# Side-chain replacements in a minibinder against a Gemmatimonas DUF4242 protein

The target is a DUF4242 domain-containing protein from Gemmatimonas, and the sequence used here may represent one domain of it.

Target sequence: MPHYIIERNVGQLTPEQLQAAGRTSNQVLSDMPEVVWVKSYVSDAEGKIYCEYIAPNPEAVLEHARRSGIPAHRISEVSLEINPAMFV

The site comprises a helix, the loop that follows it, adjacent β-strands and the target's N-terminus. The binder is a helical protein of 89 residues that faces this surface mainly with its fourth helix.

Starting binder sequence: SNELYNRIISILEEIAKSKKPDETFDLLKEFVKELRKLEDPDYEEILENLKEILKEAETASDDDKPGLKNMGKLQAYKAVEIIERKMAQ

Folding the sequences together gives this model.
């Protein structure tokens, strides 16, 4: 299944707001078995969160965003994953 | 063997259809049992992670179970990606 990078312009979240968003995301994902949250990176300086998800298509990512209320401002399909070991 | 690989993939398909976290955890227990039969070190980290997830699930609150379910599904997907790569060889 494809991997997606999701850009979310959420502002700076307090630790409590981030916890609530993450718990809500997991609750929604429990009802969306085809969508898997891999990891996220929080950029407080930009007011953004960057998420990696596995999903069948970008419409599933949008549906997760709709149900969770956690915005998805840009969805990028990952065509290739690279790491330093591939270049030695 | 291909038959064992296909059985493990089939369990992931059932996991992907499961909605209740407790149902998913029972399927993950079956997944671990079958995955361990491969006796392949490439799955050792995945097996350790699943064991820890399932142990935590035994005492988890209902609020914590969705997160544990997602963590378990991710490990099962990673295992099947390795299986599919090996089947293509």
């Amino acid at each position: 299944m494809p991997h997606y990078i999701i850009e979310r312009n959420v502002g700076q979240l307090t630790p409590e707001q981030l916890q609530a968003a993450g718990r809500t995301s997991n609750q929604v994902l429990s009802d969306m078995p085809e969508v898997v949250w891999v990891k996220s990176y929080v950029s407080d300086a930009e007011g953004k969160i960057y998420c990696e998800y596995i999903a069948p298509n970008p419409e599933a990512v949008l549906e997760h965003a709709r149900r969770s209320g956690i915005p998805a401002h840009r969805i990028s399909e990952v065509s290739l994953e690279i790491n330093p070991a591939m270049f030695v | 063997s291909n038959e064992l690989y296909n059985r493990i993939i089939s369990i992931l398909e059932e996991i992907a259809k499961s909605k209740k976290p407790d149902e998913t955890f029972d399927l993950l227990k079956e997944f671990v049992k079958e995955l361990r039969k491969l006796e392949d070190p490439d799955y050792e980290e995945i097996l350790e992670n699943l064991k820890e997830i399932l142990k935590e699930a035994e005492t988890a609150s209902d609020d914590d179970k969705p997160g544990l379910k997602n963590m378990g599904k991710l490990q099962a997907y990673k295992a099947v990606e390795i299986i599919e790569r090996k089947m293509a060889q």

All structures and outcomes are computed, so the rankings express predicted interface quality and are unsupported by experiment. Each step makes one replacement in the baseline, the best design up to that point.

## Helix 4 and the loop after helix 1

Step 1 introduces p.Leu74Phe in helix 4, and the variant ranks lower than the starting design. Leucine rests against the target's strand residues Val36 and Val38, and phenylalanine meets the same pair. Since the partners are unchanged, the larger, flat ring probably fits these valines less well than a branched aliphatic side chain does. Leu74 is retained.

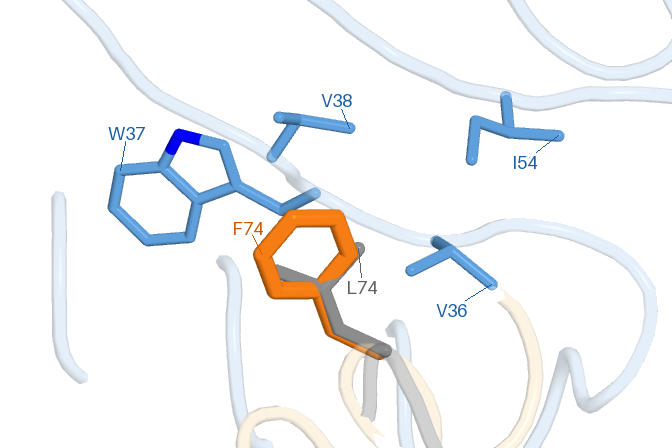
The p.Leu74Phe replacement, with the old side chain in gray, the new one in orange and target residues Val36, Trp37, Val38 and Ile54 in blue. Here and below, any dashes link polar atoms that lie close in one sampled model; the text goes by what most predictions agree on, which may be fewer bonds.

In step 2, p.Pro66Ser, near the start of helix 4, ranks far lower. Proline lies against Asn26 and Gln27 of the target helix, whereas the serine variant cannot be placed on the target with confidence. A small polar side chain plausibly gives up both the ring's contact surface and its restraint on the backbone, and proline stays.

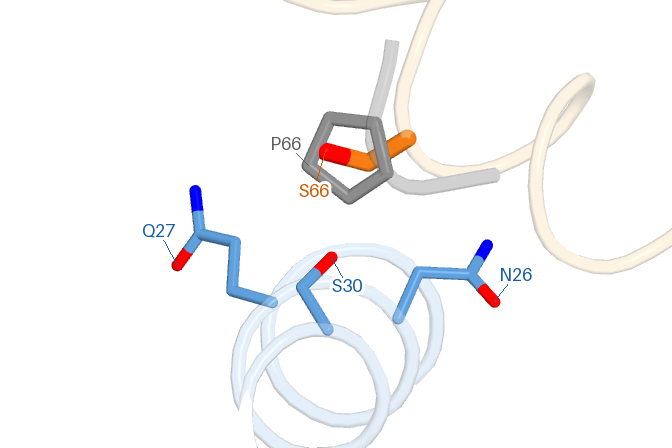
The p.Pro66Ser replacement beside target residues Asn26, Gln27 and Ser30.

With p.Ser18Val, in the loop after helix 1, step 3 ranks far higher and becomes the baseline. Serine has no consistent partner, and valine only grazes the target's Pro33. Other contacts appear, however: binder Lys19 now meets target Asp31 and Pro33, and binder Pro66 reaches target Ser30. This suggests an indirect benefit, with valine settling the loop so that the surrounding surface sits more closely on the target.

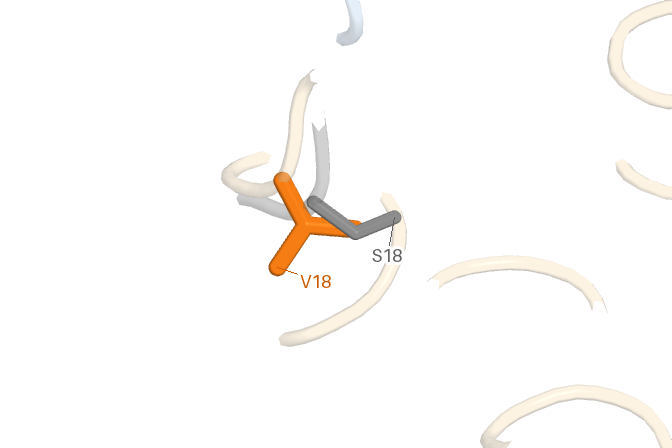
The p.Ser18Val replacement, with no target residue near enough to be drawn.

## Polar contacts and the interface rim

Step 4, p.Glu81Asn, late in helix 4, leaves the ranking about the same. Glutamate forms a hydrogen bond with the target's His3, while asparagine makes no lasting contact. That bond therefore seems to contribute little, and the baseline keeps Glu81.

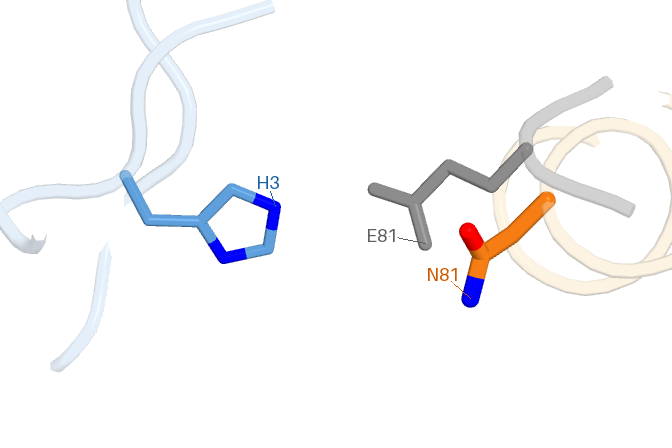
The p.Glu81Asn replacement near target His3.

The helix 4 replacement p.Asn70Leu ranks far lower in step 5 and is discarded. Asparagine hydrogen-bonds to the backbone of the target's Trp37, and with leucine no reliable arrangement of the complex is predicted. Leucine is similar in size but has no amide, so it probably leaves a polar group on the target strand covered and without a partner.

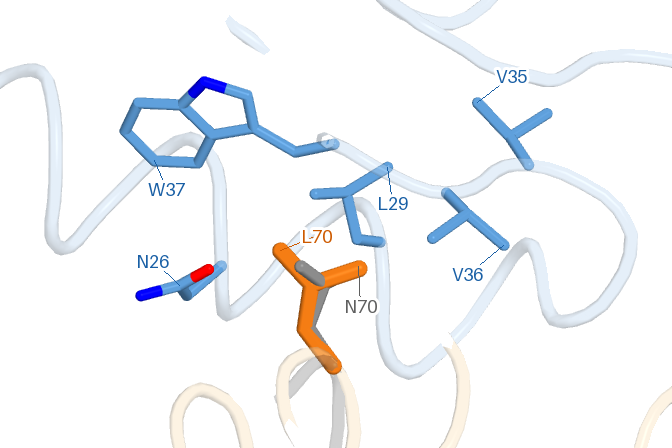
The p.Asn70Leu variant laid onto the earlier design's pose, with target Asn26, Leu29, Val35, Val36 and Trp37.

Step 6 places p.Lys19Asn in the binder loop and ranks level with the baseline. Both residues bond through their backbone to the target's Ser30 and lie against its Asp31, although asparagine loses the contact with target Pro33. A backbone bond needs no particular side chain, which may explain the tolerance. Lys19 remains.

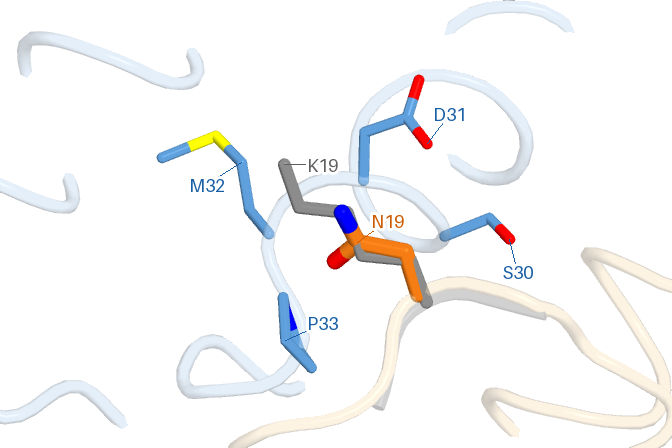
The p.Lys19Asn replacement with target Ser30, Asp31, Met32 and Pro33.

There is no appreciable change in rank with p.Glu81Thr in step 7, and it is not adopted. Threonine, short and polar like asparagine, loses the hydrogen bond to target His3 and finds no regular partner. This supports the view that the bond is dispensable.

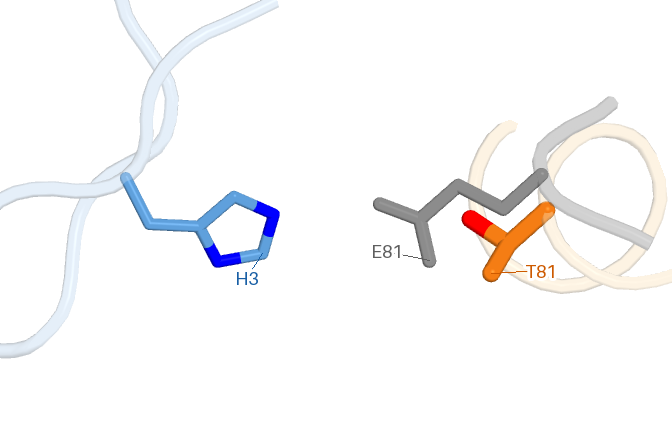
The p.Glu81Thr replacement near target His3.

In step 8, p.Ala16Ile in helix 1 also ranks about the same. Alanine brushes the target's Pro33 and Glu34, and isoleucine extends this faint contact to its Met1, while binder Lys73 stops resting against target Pro33. The small gain and loss may offset each other, and Ala16 is kept.

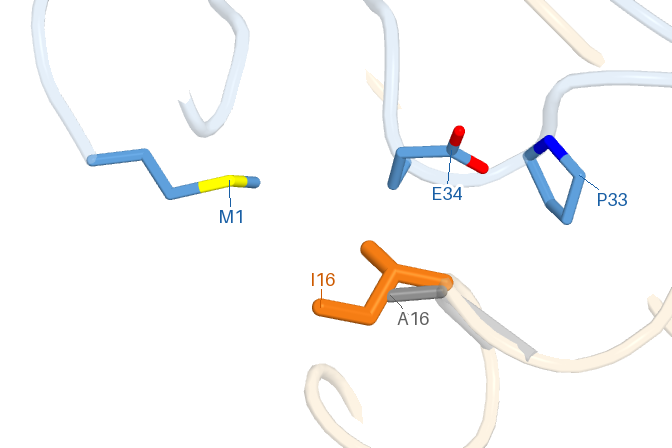
The p.Ala16Ile replacement facing target Met1, Pro33 and Glu34.

Step 9 tests p.Glu81Tyr, which ranks lower and is set aside. Tyrosine loses the bond to target His3 and gains no stable contact, but asparagine and threonine lose it without penalty. The contacts thus do not explain the drop, though a bulky ring may be awkward at this edge.

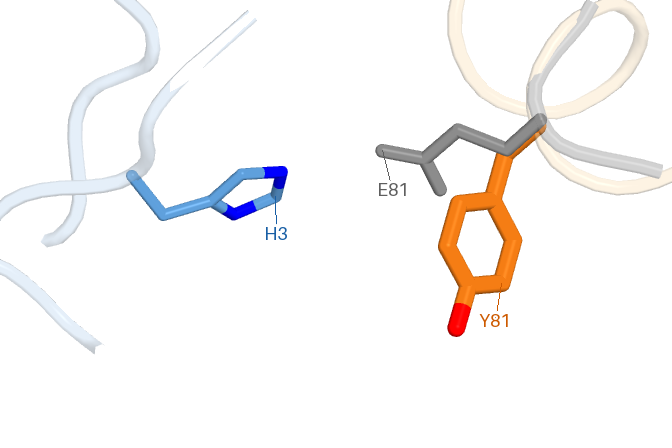
The p.Glu81Tyr replacement near target His3.

## Along the face of helix 4

The p.Tyr77His variant of step 10 ranks higher and is carried forward together with Val18. Tyrosine contacts the target's Met1, Val36 and Ile54, and histidine keeps Met1 and Ile54 while giving up Val36. The smaller ring may be easier to accommodate beside the target's N-terminus, although the contacts alone do not account for the gain.

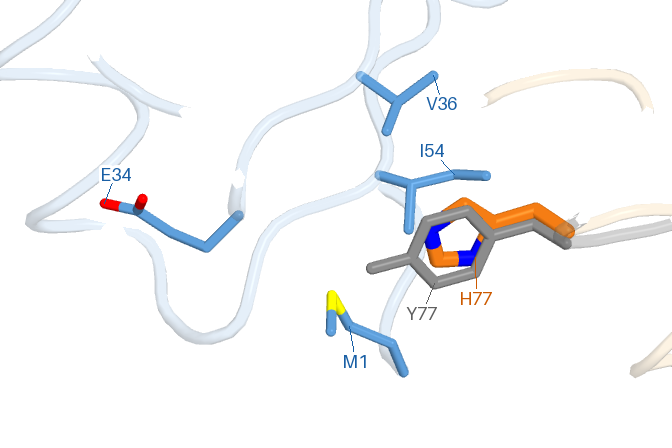
The p.Tyr77His replacement among target Met1, Glu34, Val36 and Ile54.

Step 11, p.Asp62Glu, makes essentially no difference to the ranking. Neither residue, at the beginning of helix 4, engages the target consistently. Lengthening the side chain while preserving its charge presumably leaves the interface as it is, and Asp62 stays.

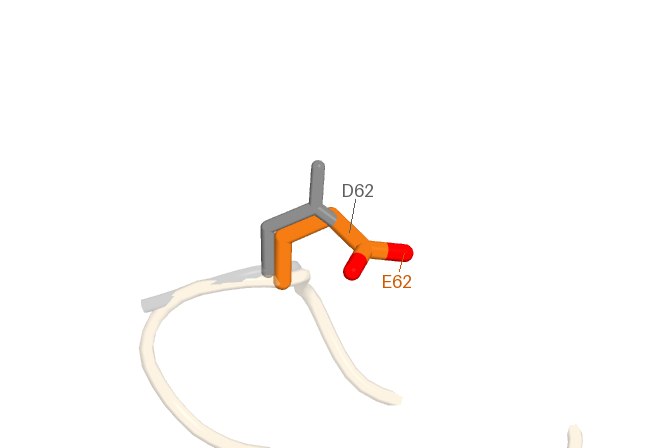
The p.Asp62Glu replacement, with no target residue within drawing range.

A lower rank follows p.Gly67Asn in step 12, so glycine is retained. Both residues make only marginal contact with the target's Asn26, which offers no direct explanation. One possibility is that having no side chain here lets helix 4 approach the target helix more comfortably.

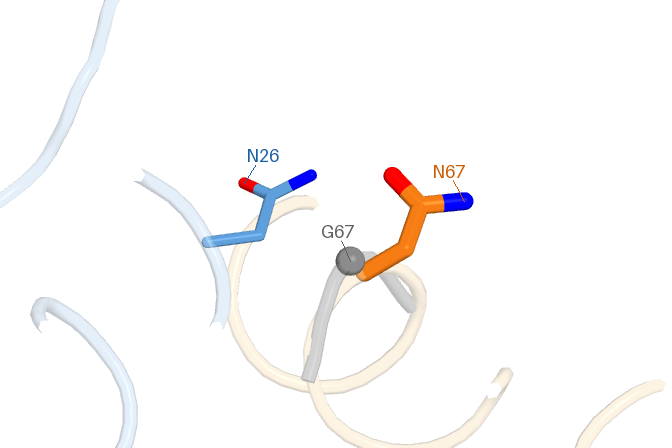
The p.Gly67Asn replacement beside target Asn26.

In step 13, p.Pro66Tyr ranks lower than the baseline. Tyrosine covers the same target residues as proline, namely Asn26, Gln27 and Ser30. Elsewhere, binder Asn70 gains a hydrogen bond to the backbone of target Asn26, but binder Asp63 loses its backbone bond to target Arg23, and binder Lys73 leaves target Val36. The large ring appears to shift how the helix sits. With serine also ranking below it, the compact proline seems best suited to this spot and is kept.

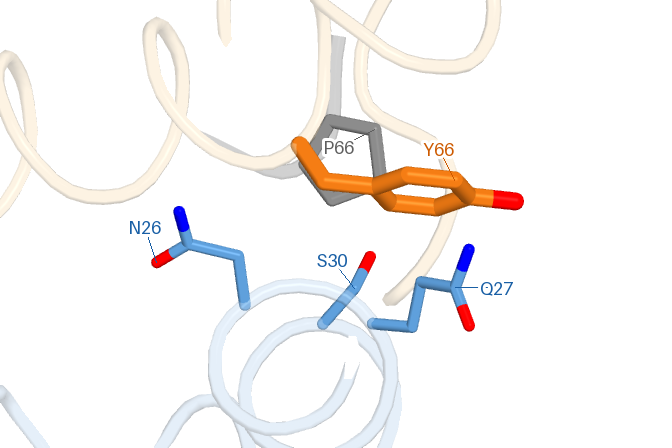
The p.Pro66Tyr replacement against target Asn26, Gln27 and Ser30.

Step 14 introduces p.Lys69Gln, which ranks higher and joins the baseline. Lysine hydrogen-bonds to the backbone of the target's Ser30, whereas glutamine bonds to that serine's side chain and still lies against it. A neutral amide may suit the hydroxyl well and cost less to shield from water than a charged amine. The gain comes despite losses nearby: binder Pro66 leaves target Ser30, and binder Lys73 gives up both its packing against target Pro33 and a bond to the backbone of target Val35.

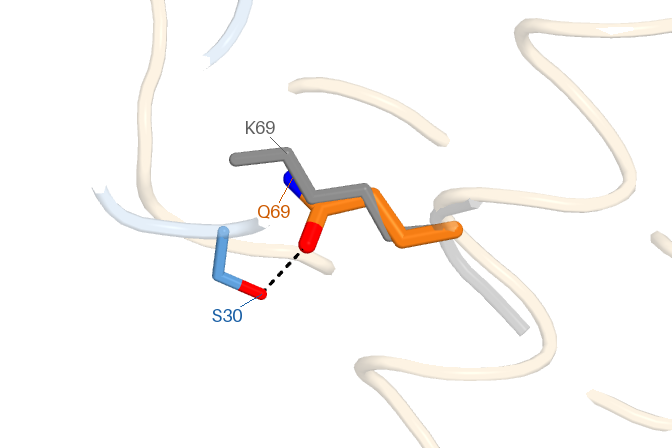
The p.Lys69Gln replacement beside target Ser30.

## Opposite the target loop

The rank holds roughly steady with p.Ala16Leu in step 15. Alanine's light contacts with target Pro33 and Glu34 give way to firmer contact between leucine and Glu34. As with isoleucine, extra nonpolar bulk at this rim position appears to add little, and the baseline keeps alanine.

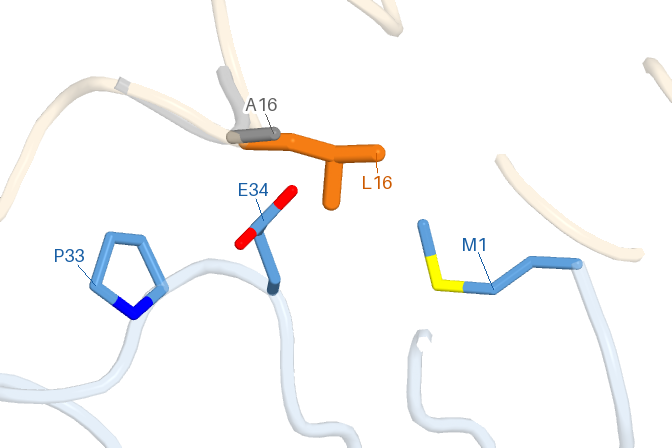
The p.Ala16Leu replacement facing target Met1, Pro33 and Glu34.

Step 16, p.Val18Ile, ranks on a par with the baseline. Both side chains only skim the target's Ser30 and Pro33. Both are also nonpolar and β-branched, so their equivalence is consistent with a role in shaping the binder loop. Val18 is retained.

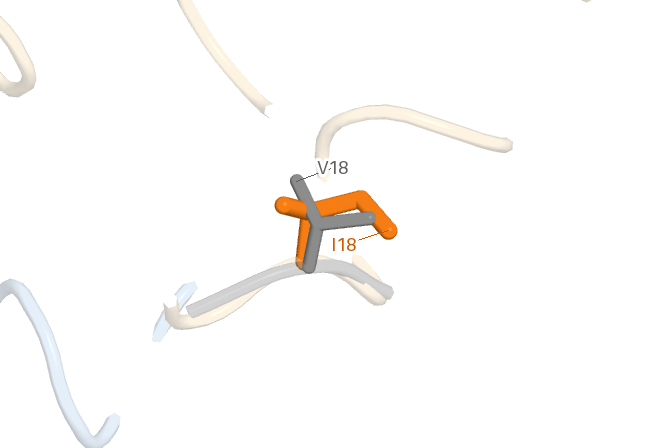
The p.Val18Ile replacement, with no target residue close enough to show.

## Opposite the target strands

In step 17, p.Asn70Tyr ranks far lower and is dropped. In the baseline, asparagine both bonds to the backbone of target Trp37 and rests against that residue, while the tyrosine variant has no dependable predicted placement. Tyrosine can form hydrogen bonds, but its hydroxyl sits at the end of a large ring, probably too far out to stand in for the amide.

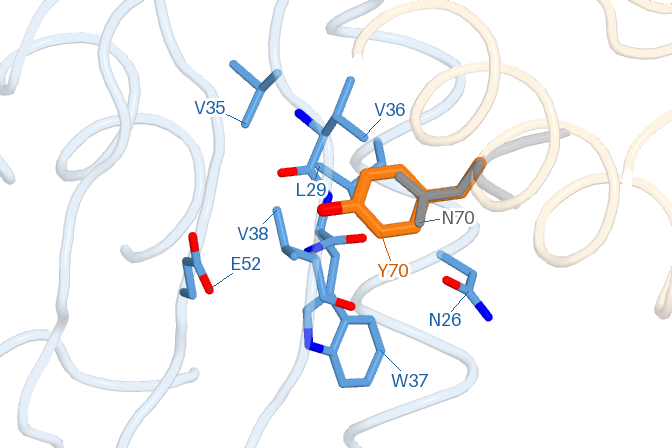
The p.Asn70Tyr variant laid onto the earlier design's pose, with target residues including Asn26, Leu29, Trp37 and Glu52.

The p.Asn70Met variant of step 18 likewise ranks far lower. Asparagine's bond and packing with target Trp37 again give way to a complex that cannot be modelled confidently. Methionine is flexible but lacks the amide. Taken with leucine and tyrosine, it points to a need for a short hydrogen-bonding side chain, and Asn70 stays.

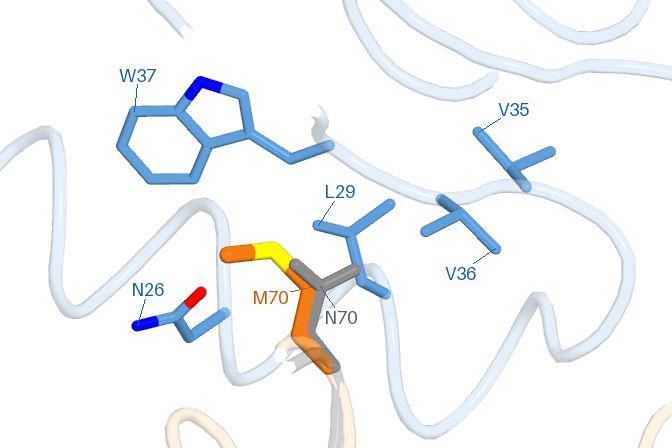
The p.Asn70Met variant laid onto the earlier design's pose, with target Asn26, Leu29, Val35, Val36 and Trp37.

Step 19 reverses a charge with p.Glu81Lys and ranks about the same. The binder's hydrogen bond to target His3 is exchanged for a salt bridge with the target's own Glu81. Polar pairings at this edge appear to carry little weight, perhaps because water competes for them, and the replacement is not adopted.

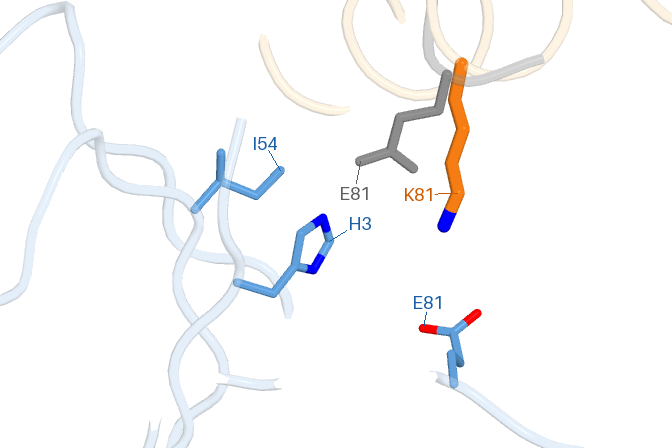
The binder's p.Glu81Lys replacement with the target's His3, Ile54 and Glu81.

## The interface as a whole

The best design is p.Ser18Val/p.Lys69Gln/p.Tyr77His. It ranks far higher than the start, and its interface is predicted with confidence.

Final binder sequence: SNELYNRIISILEEIAKVKKPDETFDLLKEFVKELRKLEDPDYEEILENLKEILKEAETASDDDKPGLQNMGKLQAHKAVEIIERKMAQ

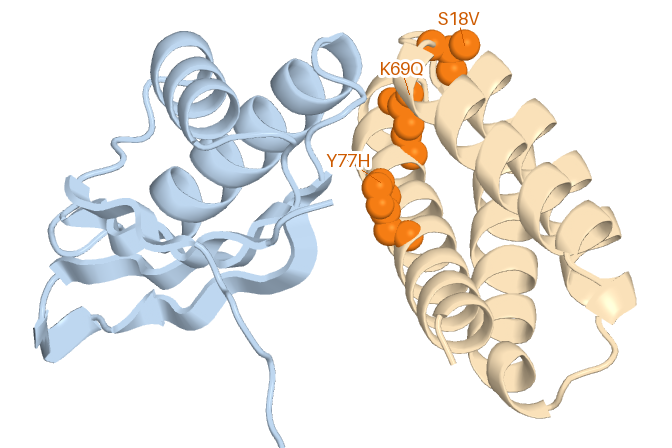
The final complex, with the target in pale blue, the binder in pale orange and side chains that differ from the start as orange spheres.

The predictions favor a binder whose fourth helix carries the interface with side chains of modest size. Asn70 supplies a short amide for the backbone of target Trp37, Pro66 a compact ring against target Asn26 and Gln27, and Gln69 a neutral partner for target Ser30. Leu74 provides an aliphatic surface for target Val36 and Val38, and His77 a small ring for target Met1 and Ile54. Binder Lys73 bonds to the backbone of target Pro33 and meets target Val36, although no step tests it.

Outside this helix, the predictions favor valine or isoleucine at binder position 18. Binder positions 16, 19 and 62 tolerate the replacements tried, as does position 81 apart from tyrosine. The predictions argue most strongly against replacing Asn70 or placing serine at 18 or 66. They also disfavor asparagine in place of Gly67 and large aromatic rings at binder positions 66, 74, 77 and 81.